Engineer: The target is a DUF3277 family protein: MSDILIGNYSPEEVTIVISAAGASEQITGFADGTFISATRLVAASEPYIGSDITGGRVKRRNRSMNVTITLHQYAASNTFLQALQRADEEDSGNRYVASCTIKDNSGQTLFFSNQTIIATTPDVTFSSTTETRDWTLFMFNTDNQIGGNTLISDSTVQAIETLGGEVDAKWRVNA
The starting minibinder is: SNPPLPGESPEERKMRLVRILQRRLIDIYEEFEAAGDDSDEAQDEKDRQMDRALADFYRDLAQ

Predicted structure:
């Protein structure tokens, strides 16, 4: 009978830091519910199915991400993101291209890009209840380390290493 | 190592550790971009340095 590996996840341990042109800000004021989603802009493989029931795939190495950050209307980070977006929009070059780090401090997941821009301003609504704002970032050439929140057994570590991956000692059962 | 600072809450410490991690990742990225070497070996070395930065972050977080 195998041991049950219990992980921990705390949403307040998910941290986003954005830095540009000497300014740096940790994003705060995440909305309730889903507050970060990250989606690859271009799939790693694109399938092709020929007319004779044959097929293949085209591999793509573009690891850029579309990231949506949802903030409640009260968040001071809305002002920071708006200032950054405006500065980048008005600049004729790349002075305000940012670095962005998204880290789950309770787990293994990290997204990092030194080529991050704010894609657009959010739709803004006002009602008799608190509203949210969706900020879309493009994180180009991200370093993606997607992982869990549970310690990893020795057998799973060996499988990961066979694939050329690495598991930090922090996340190993028998470290 | 990055021990807690006087008067620093656990939350403030975690924020500072993430900022330290980000600075190191930025430095690694910019060093390898400036070298202009697009080889697989250079990319592997960049990945190793980023892995080391993350390992140091986990060590600090456990303290």
């Amino acid at each position: 009978m195998s041991d049950i590996l219990i992980g921990n996840y705390s949403p307040e341990e998910v941290t986003i830091v954005i830095s540009a042109a000497g300014a740096s800000e940790q994003i705060t004021g995440f909305a309730d519910g889903t507050f970060i989603s990250a989606t690859r802009l271009v799939a790693a493989s694109e399938p092709y199915i020929g007319s004779d029931i044959t097929g293949g795939r085209v591999k793509r190495r573009n690891r850029s991400m579309n990231v949506t950050i949802t903030l409640h209307q009260y968040a001071a980070s809305n002002t920071f993101l708006q200032a950054l977006q405006r500065a980048d929009e008005e600049d004729s070059g790349n002075r305000y291209v940012a670095s962005c780090t998204i880290k789950d401090n309770s787990g293994q997941t990290l997204f990092f890009s030194n080529q991050t821009i704010i894609a657009t301003t959010p739709d803004v609504t006002f009602s008799s209840t608190t509203e949210t704002r969706d900020w879309t970032l493009f994180m180009f050439n991200t370093d993606n380390q997607i992982g869990g929140n549970t310690l990893i057994s020795d057998s799973t570590v060996q499988a990961i290493e066979t694939l050329g991956g690495e598991v930090d000692a922090k996340w190993r059962v028998n470290a | 190592s990055n021990p807690p600072l006087p008067g620093e809450s656990p939350e403030e410490r975690k924020m500072r550790l993430v900022r330290i991690l980000q600075r190191r990742l930025i430095d690694i990225y910019e060093e390898f971009e400036a070298a202009g070497d697009d080889s697989d070996e250079a990319q592997d070395e960049k990945d190793r340095q980023m892995d080391r930065a993350l390992a140091d972050f986990y060590r600090d977080l456990a303290q």
All structures and binding outcomes here are computed, and none has been checked by experiment.

Is the L54->V mutant predicted to bind worse than the starting design?

Analyst: Yes, worse. L54, on the binder's second helix, rests against the target's L110, and with valine no reliable binding mode emerges. The shorter side chain may not reach its hydrophobic partner.

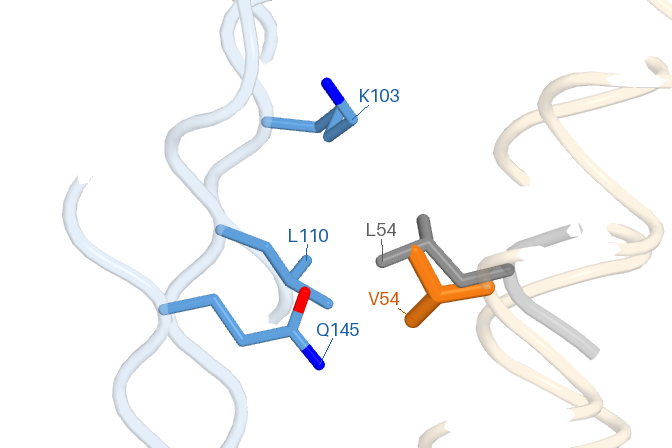
L54->V near the target's K103, L110 and Q145, with the old side chain gray, the new one orange and target residues blue. These views use one predicted model apiece and draw its polar contacts as dashes; only those that persist from model to model count as bonds in the text.

Engineer: Does Y29->Q improve predicted binding?

Analyst: No, it declines sharply. Y29, on the first helix, lies against the target's N114 and Q115 and hydrogen-bonds to Q115. The mutant cannot be placed with confidence. Glutamine can also hydrogen-bond, so the ring's broad surface is probably what is missed.

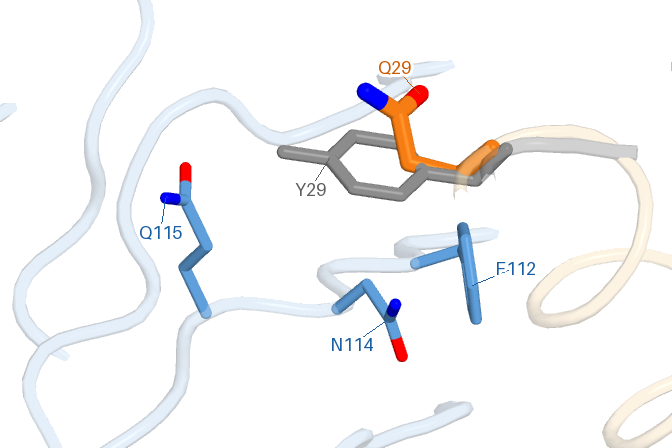
Y29->Q laid onto the earlier pose, beside the target's F112, N114 and Q115.

Engineer: After E30->I/A55->K, does the binder attach better?

Analyst: No, it is expected to attach less well. E30 hydrogen-bonds to the target's N114, which isoleucine's side chain cannot do, while A55 only grazes the target's D168. The mutant's placement is uncertain, and either substitution could be responsible.

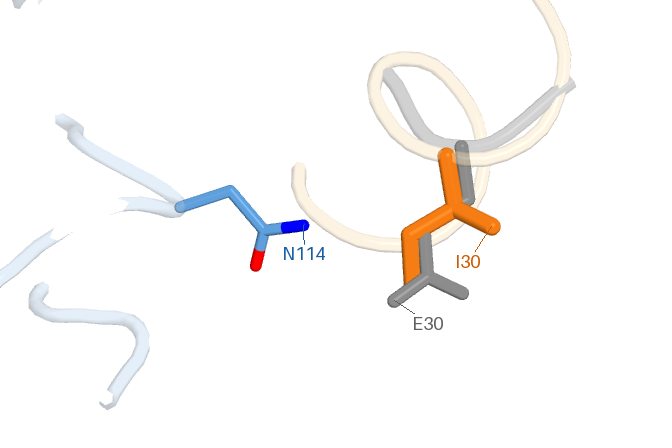
E30->I laid onto the earlier pose, beside the target's N114.

Engineer: Would Y29->H/D51->A leave binding unaffected?

Analyst: No, predicted binding drops steeply, with no dependable pose. Alanine removes a negative charge near the target's E166, which should help in principle, while histidine offers a smaller ring to N114 and Q115. I suspect the lost tyrosine, but the effects aren't separated.

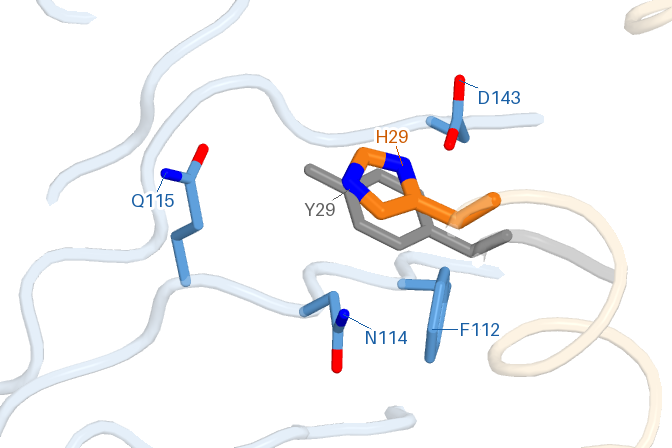
Y29->H with the target's F112, N114, Q115 and D143.

Engineer: What happens to binding with E30->T?

Analyst: It likely goes up. Threonine keeps the hydrogen bond to the target's N114 with a shorter, uncharged side chain, though the binder's V18 loses touch with the target's T15. The contacts don't explain the gain. This mutant becomes the working design.

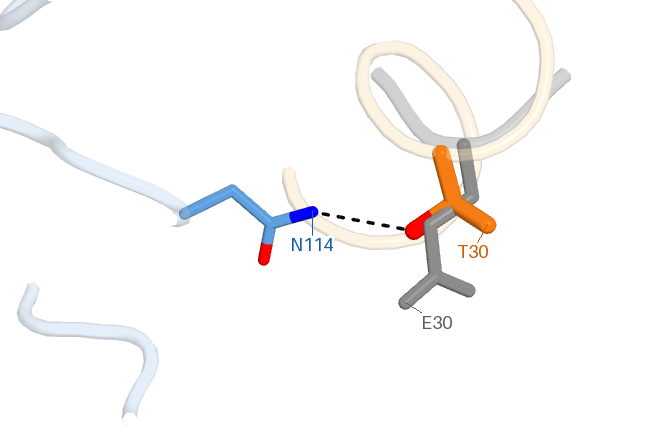
E30->T next to the target's N114.

Engineer: Is binding preserved with Y29->W?

Analyst: Preserved and improved, in the prediction. In the working design, tyrosine touches the target's F112 and N114. Tryptophan adds S113, Q115 and N141, so its larger ring plausibly covers this patch better. The binder's T30 loses its hydrogen bond, but I26 reaches N114, and D40 and D44 meet the target's R61, D44 through a salt bridge. W29 is carried forward.

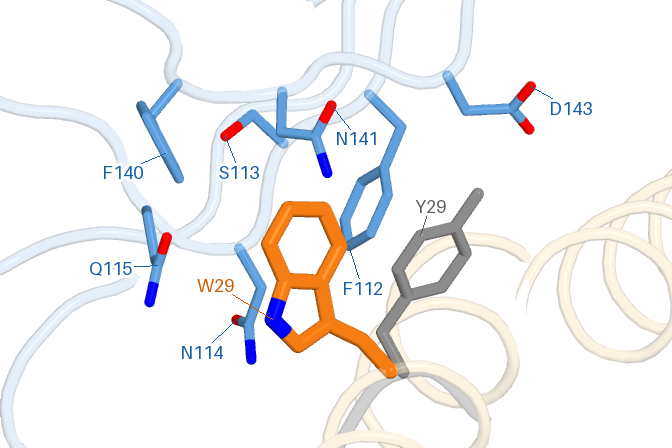
Y29->W among the target's F112, S113, N114, Q115 and N141.

Engineer: Is W29->M/A55->V worse than the working design?

Analyst: Yes, predicted to be much worse, with no convincing placement. Methionine is hydrophobic but lacks the flat face spanning the target's F112 to Q115. Valine, at the fringe near D168, suits a helix less than alanine and may share the blame.

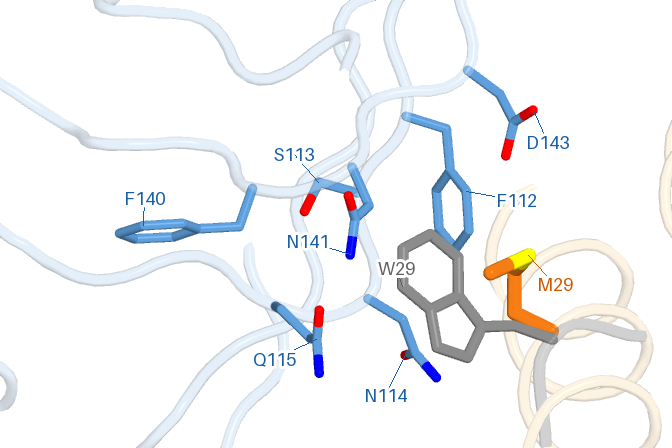
W29->M beside the target's F112 to Q115 and N141.

Engineer: Does L25->I/I26->L improve binding?

Analyst: No, the model shows a large decline and no trustworthy pose. Both first-helix residues sit against the target's F112, and I26 also meets S99 and N114. The swap only moves side-chain branches, so shape seems to matter at one or both positions.

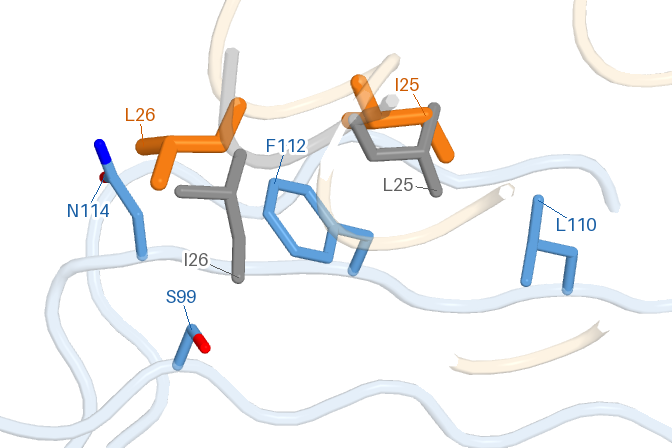
L25->I/I26->L with the target's S99, L110, F112 and N114.

Engineer: Does the binder attach better after W29->Q?

Analyst: No, it is predicted to attach far less well. Tryptophan's broad contact around the target's F112 gives way to an unresolved pose. Glutamine has now fared badly in place of both tyrosine and tryptophan, suggesting a need for a large aromatic ring.

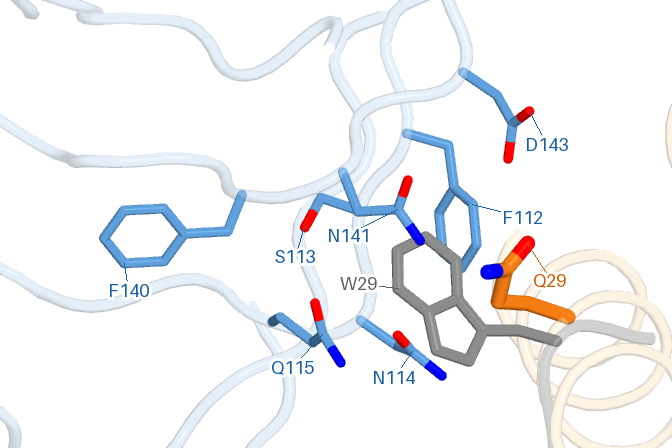
W29->Q near the target's F112 to Q115 and N141.

Engineer: Would K14->L leave binding unchanged?

Analyst: No, computed binding drops. K14, on the first helix, forms a salt bridge with the target's E13. Leucine still touches E13 and adds N105, but cannot pair with the charge, which probably explains the drop. The binder also loses its R61 contacts and the one between its I26 and the target's N114.

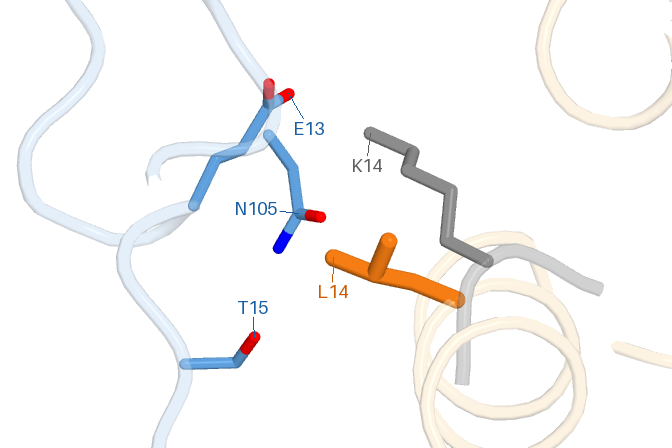
K14->L with the target's E13, T15 and N105.

Engineer: What happens with R19->N/I26->N?

Analyst: Binding likely goes down a long way. R19 hydrogen-bonds to the target's S24, whereas asparagine merely brushes V17. N26 hydrogen-bonds to the target's S99 but gives up packing against F112 and N114, and the binder's W29 loses S113 and Q115. New polar bonds apparently don't cover these losses, though neither substitution is isolated.

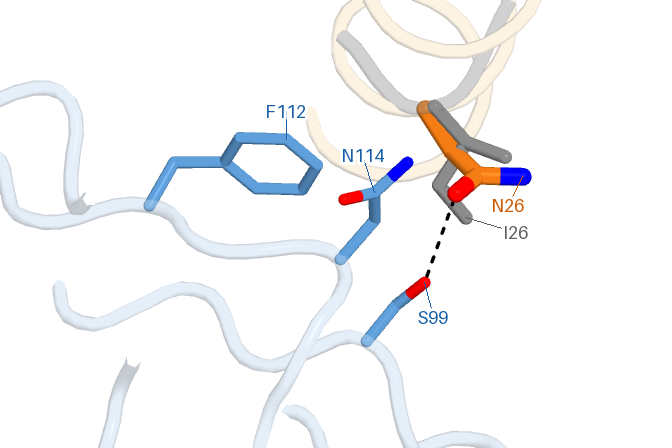
I26->N beside the target's S99, F112 and N114.

Engineer: Is binding preserved with M15->Y/M50->I?

Analyst: Preserved and improved, by prediction. On the first helix, methionine touches the target's T15 and Q26, while tyrosine lies across V17, E25 and Q26, strand residues that may suit a flat ring. On the second, I50 keeps the target's D143 but lets go of F112. The binder's V18 gains T15 and V17, and W29 gains D143, although the S24 hydrogen bond and R61 contacts vanish. Credit can't be divided, and both substitutions join the working design.

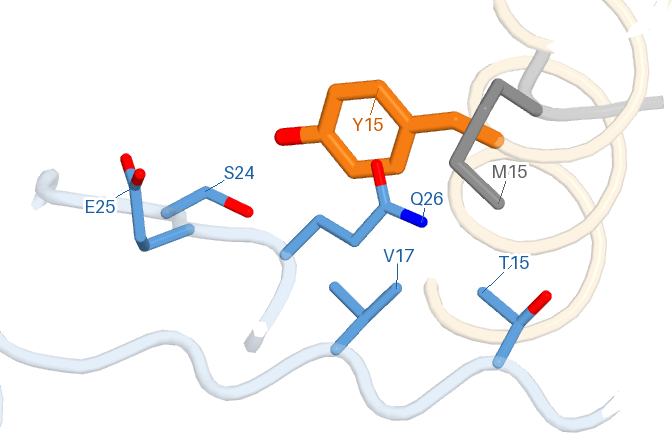
M15->Y with the target's T15, V17, E25 and Q26.

Engineer: Is K14->R/T30->L worse?

Analyst: Yes, far worse in the model. Arginine keeps the charge but not the salt bridge to the target's E13, and leucine replaces a threonine that only skims N114. Neither holds a stable contact. The binder shifts position, and its W29 loses S113, N141 and D143. Which substitution drives this is unclear.

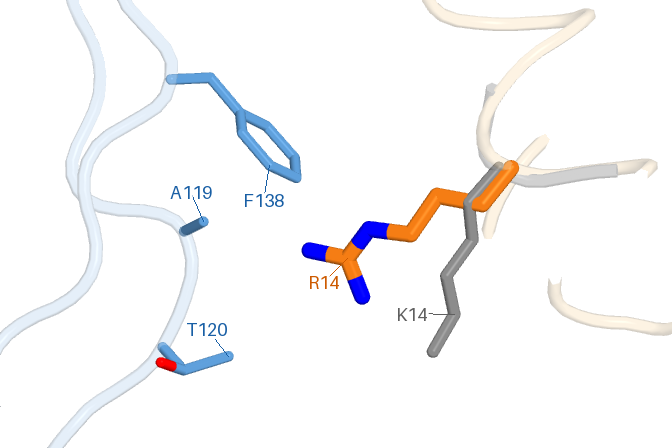
K14->R with the old binder laid onto the new pose, near the target's A119, T120 and F138.

Engineer: Does L25->A/A35->K improve binding?

Analyst: No, predicted binding declines. L25 spans the target's L110 and F112, while alanine reaches only F112. Position 35 makes no lasting contact either way, so thinner hydrophobic packing is the likelier cause. The decline comes despite restored R61 contacts and a hydrogen bond from the binder's W29 to D143.

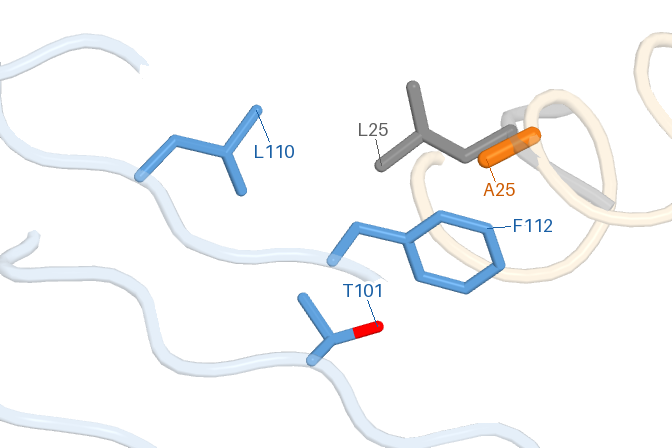
L25->A with the target's T101, L110 and F112.

Engineer: Does the binder attach better after E11->N/I26->S?

Analyst: No, it is expected to attach about as before. Position 11 has no persistent target contact with either residue. Serine trades packing against the target's S99, F112 and N114 for a hydrogen bond to N114, while the binder's Q22 picks up S99 and W29 loses D143. These changes may balance out, so position 26 need not be hydrophobic. The working design stays unchanged.

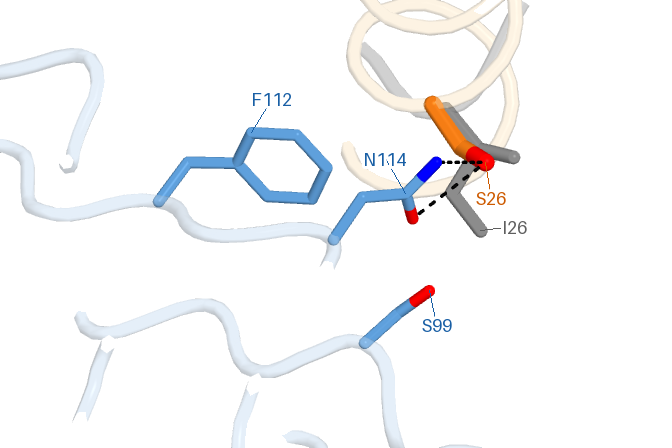
I26->S near the target's S99, F112 and N114.

Engineer: Would I50->H/Y58->F leave binding unaffected?

Analyst: No, predicted binding falls heavily. Histidine adds a hydrogen bond to the target's D143. Phenylalanine retains the second helix's contacts with K103, D168, K170 and W171 but lacks the hydroxyl for hydrogen-bonding to K103. The binder's L25 also loses L110, and W29 loses S113 and Q115. The missing hydroxyl, a disruptive histidine or both could be the cause.

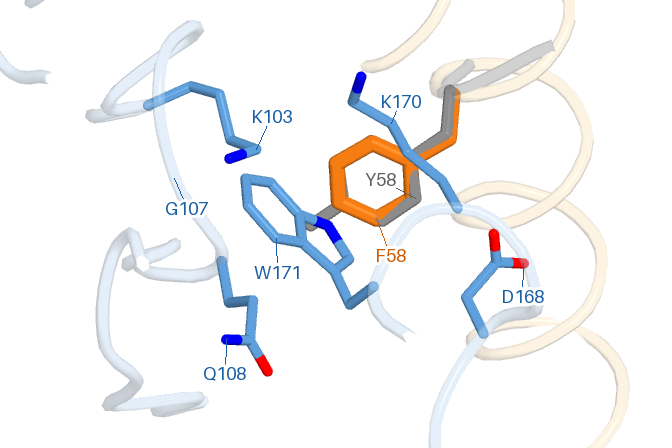
Y58->F among the target's K103, D168, K170 and W171.

Engineer: Which design is best overall?

Analyst: The one carrying M15->Y/Y29->W/E30->T/M50->I, predicted to bind far better than the start, with a confidently modelled interface: SNPPLPGESPEERKYRLVRILQRRLIDIWTEFEAAGDDSDEAQDEKDRQIDRALADFYRDLAQ

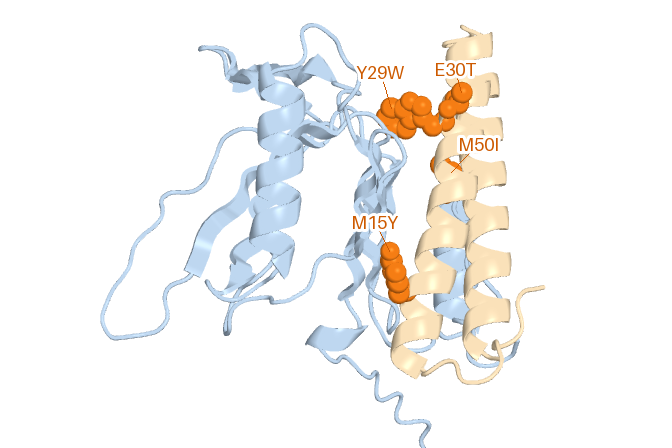
The final complex, with the target pale blue, the binder pale orange and side chains that differ from the start as orange spheres.

Engineer: What does this target want from a binder?

Analyst: The predictions favor a large aromatic at binder position 29, tryptophan above all, covering the target's F112 to Q115, N141 and D143. They favor leucines at 25 and 54 against the target's L110, with L25 also on F112, and lysine at 14 opposite E13. Threonine is preferred to glutamate at 30. Y15 with I50 is favored as a pair, and Y58 is worth keeping for its packing and hydrogen bond to the target's K103. The binder's Q22 hydrogen-bonds to S19, T101 and the V17 backbone, though no mutant tests it.

The predictions argue against smaller side chains at 29, shortened leucines and an uncharged position 14. Hydrophobic residues at 30, and leucine or asparagine at 26, fare poorly, though only in paired substitutions, while serine at 26 appears tolerated. Even conservative swaps deserve caution, and an extra hydrogen bond does not guarantee better predicted binding.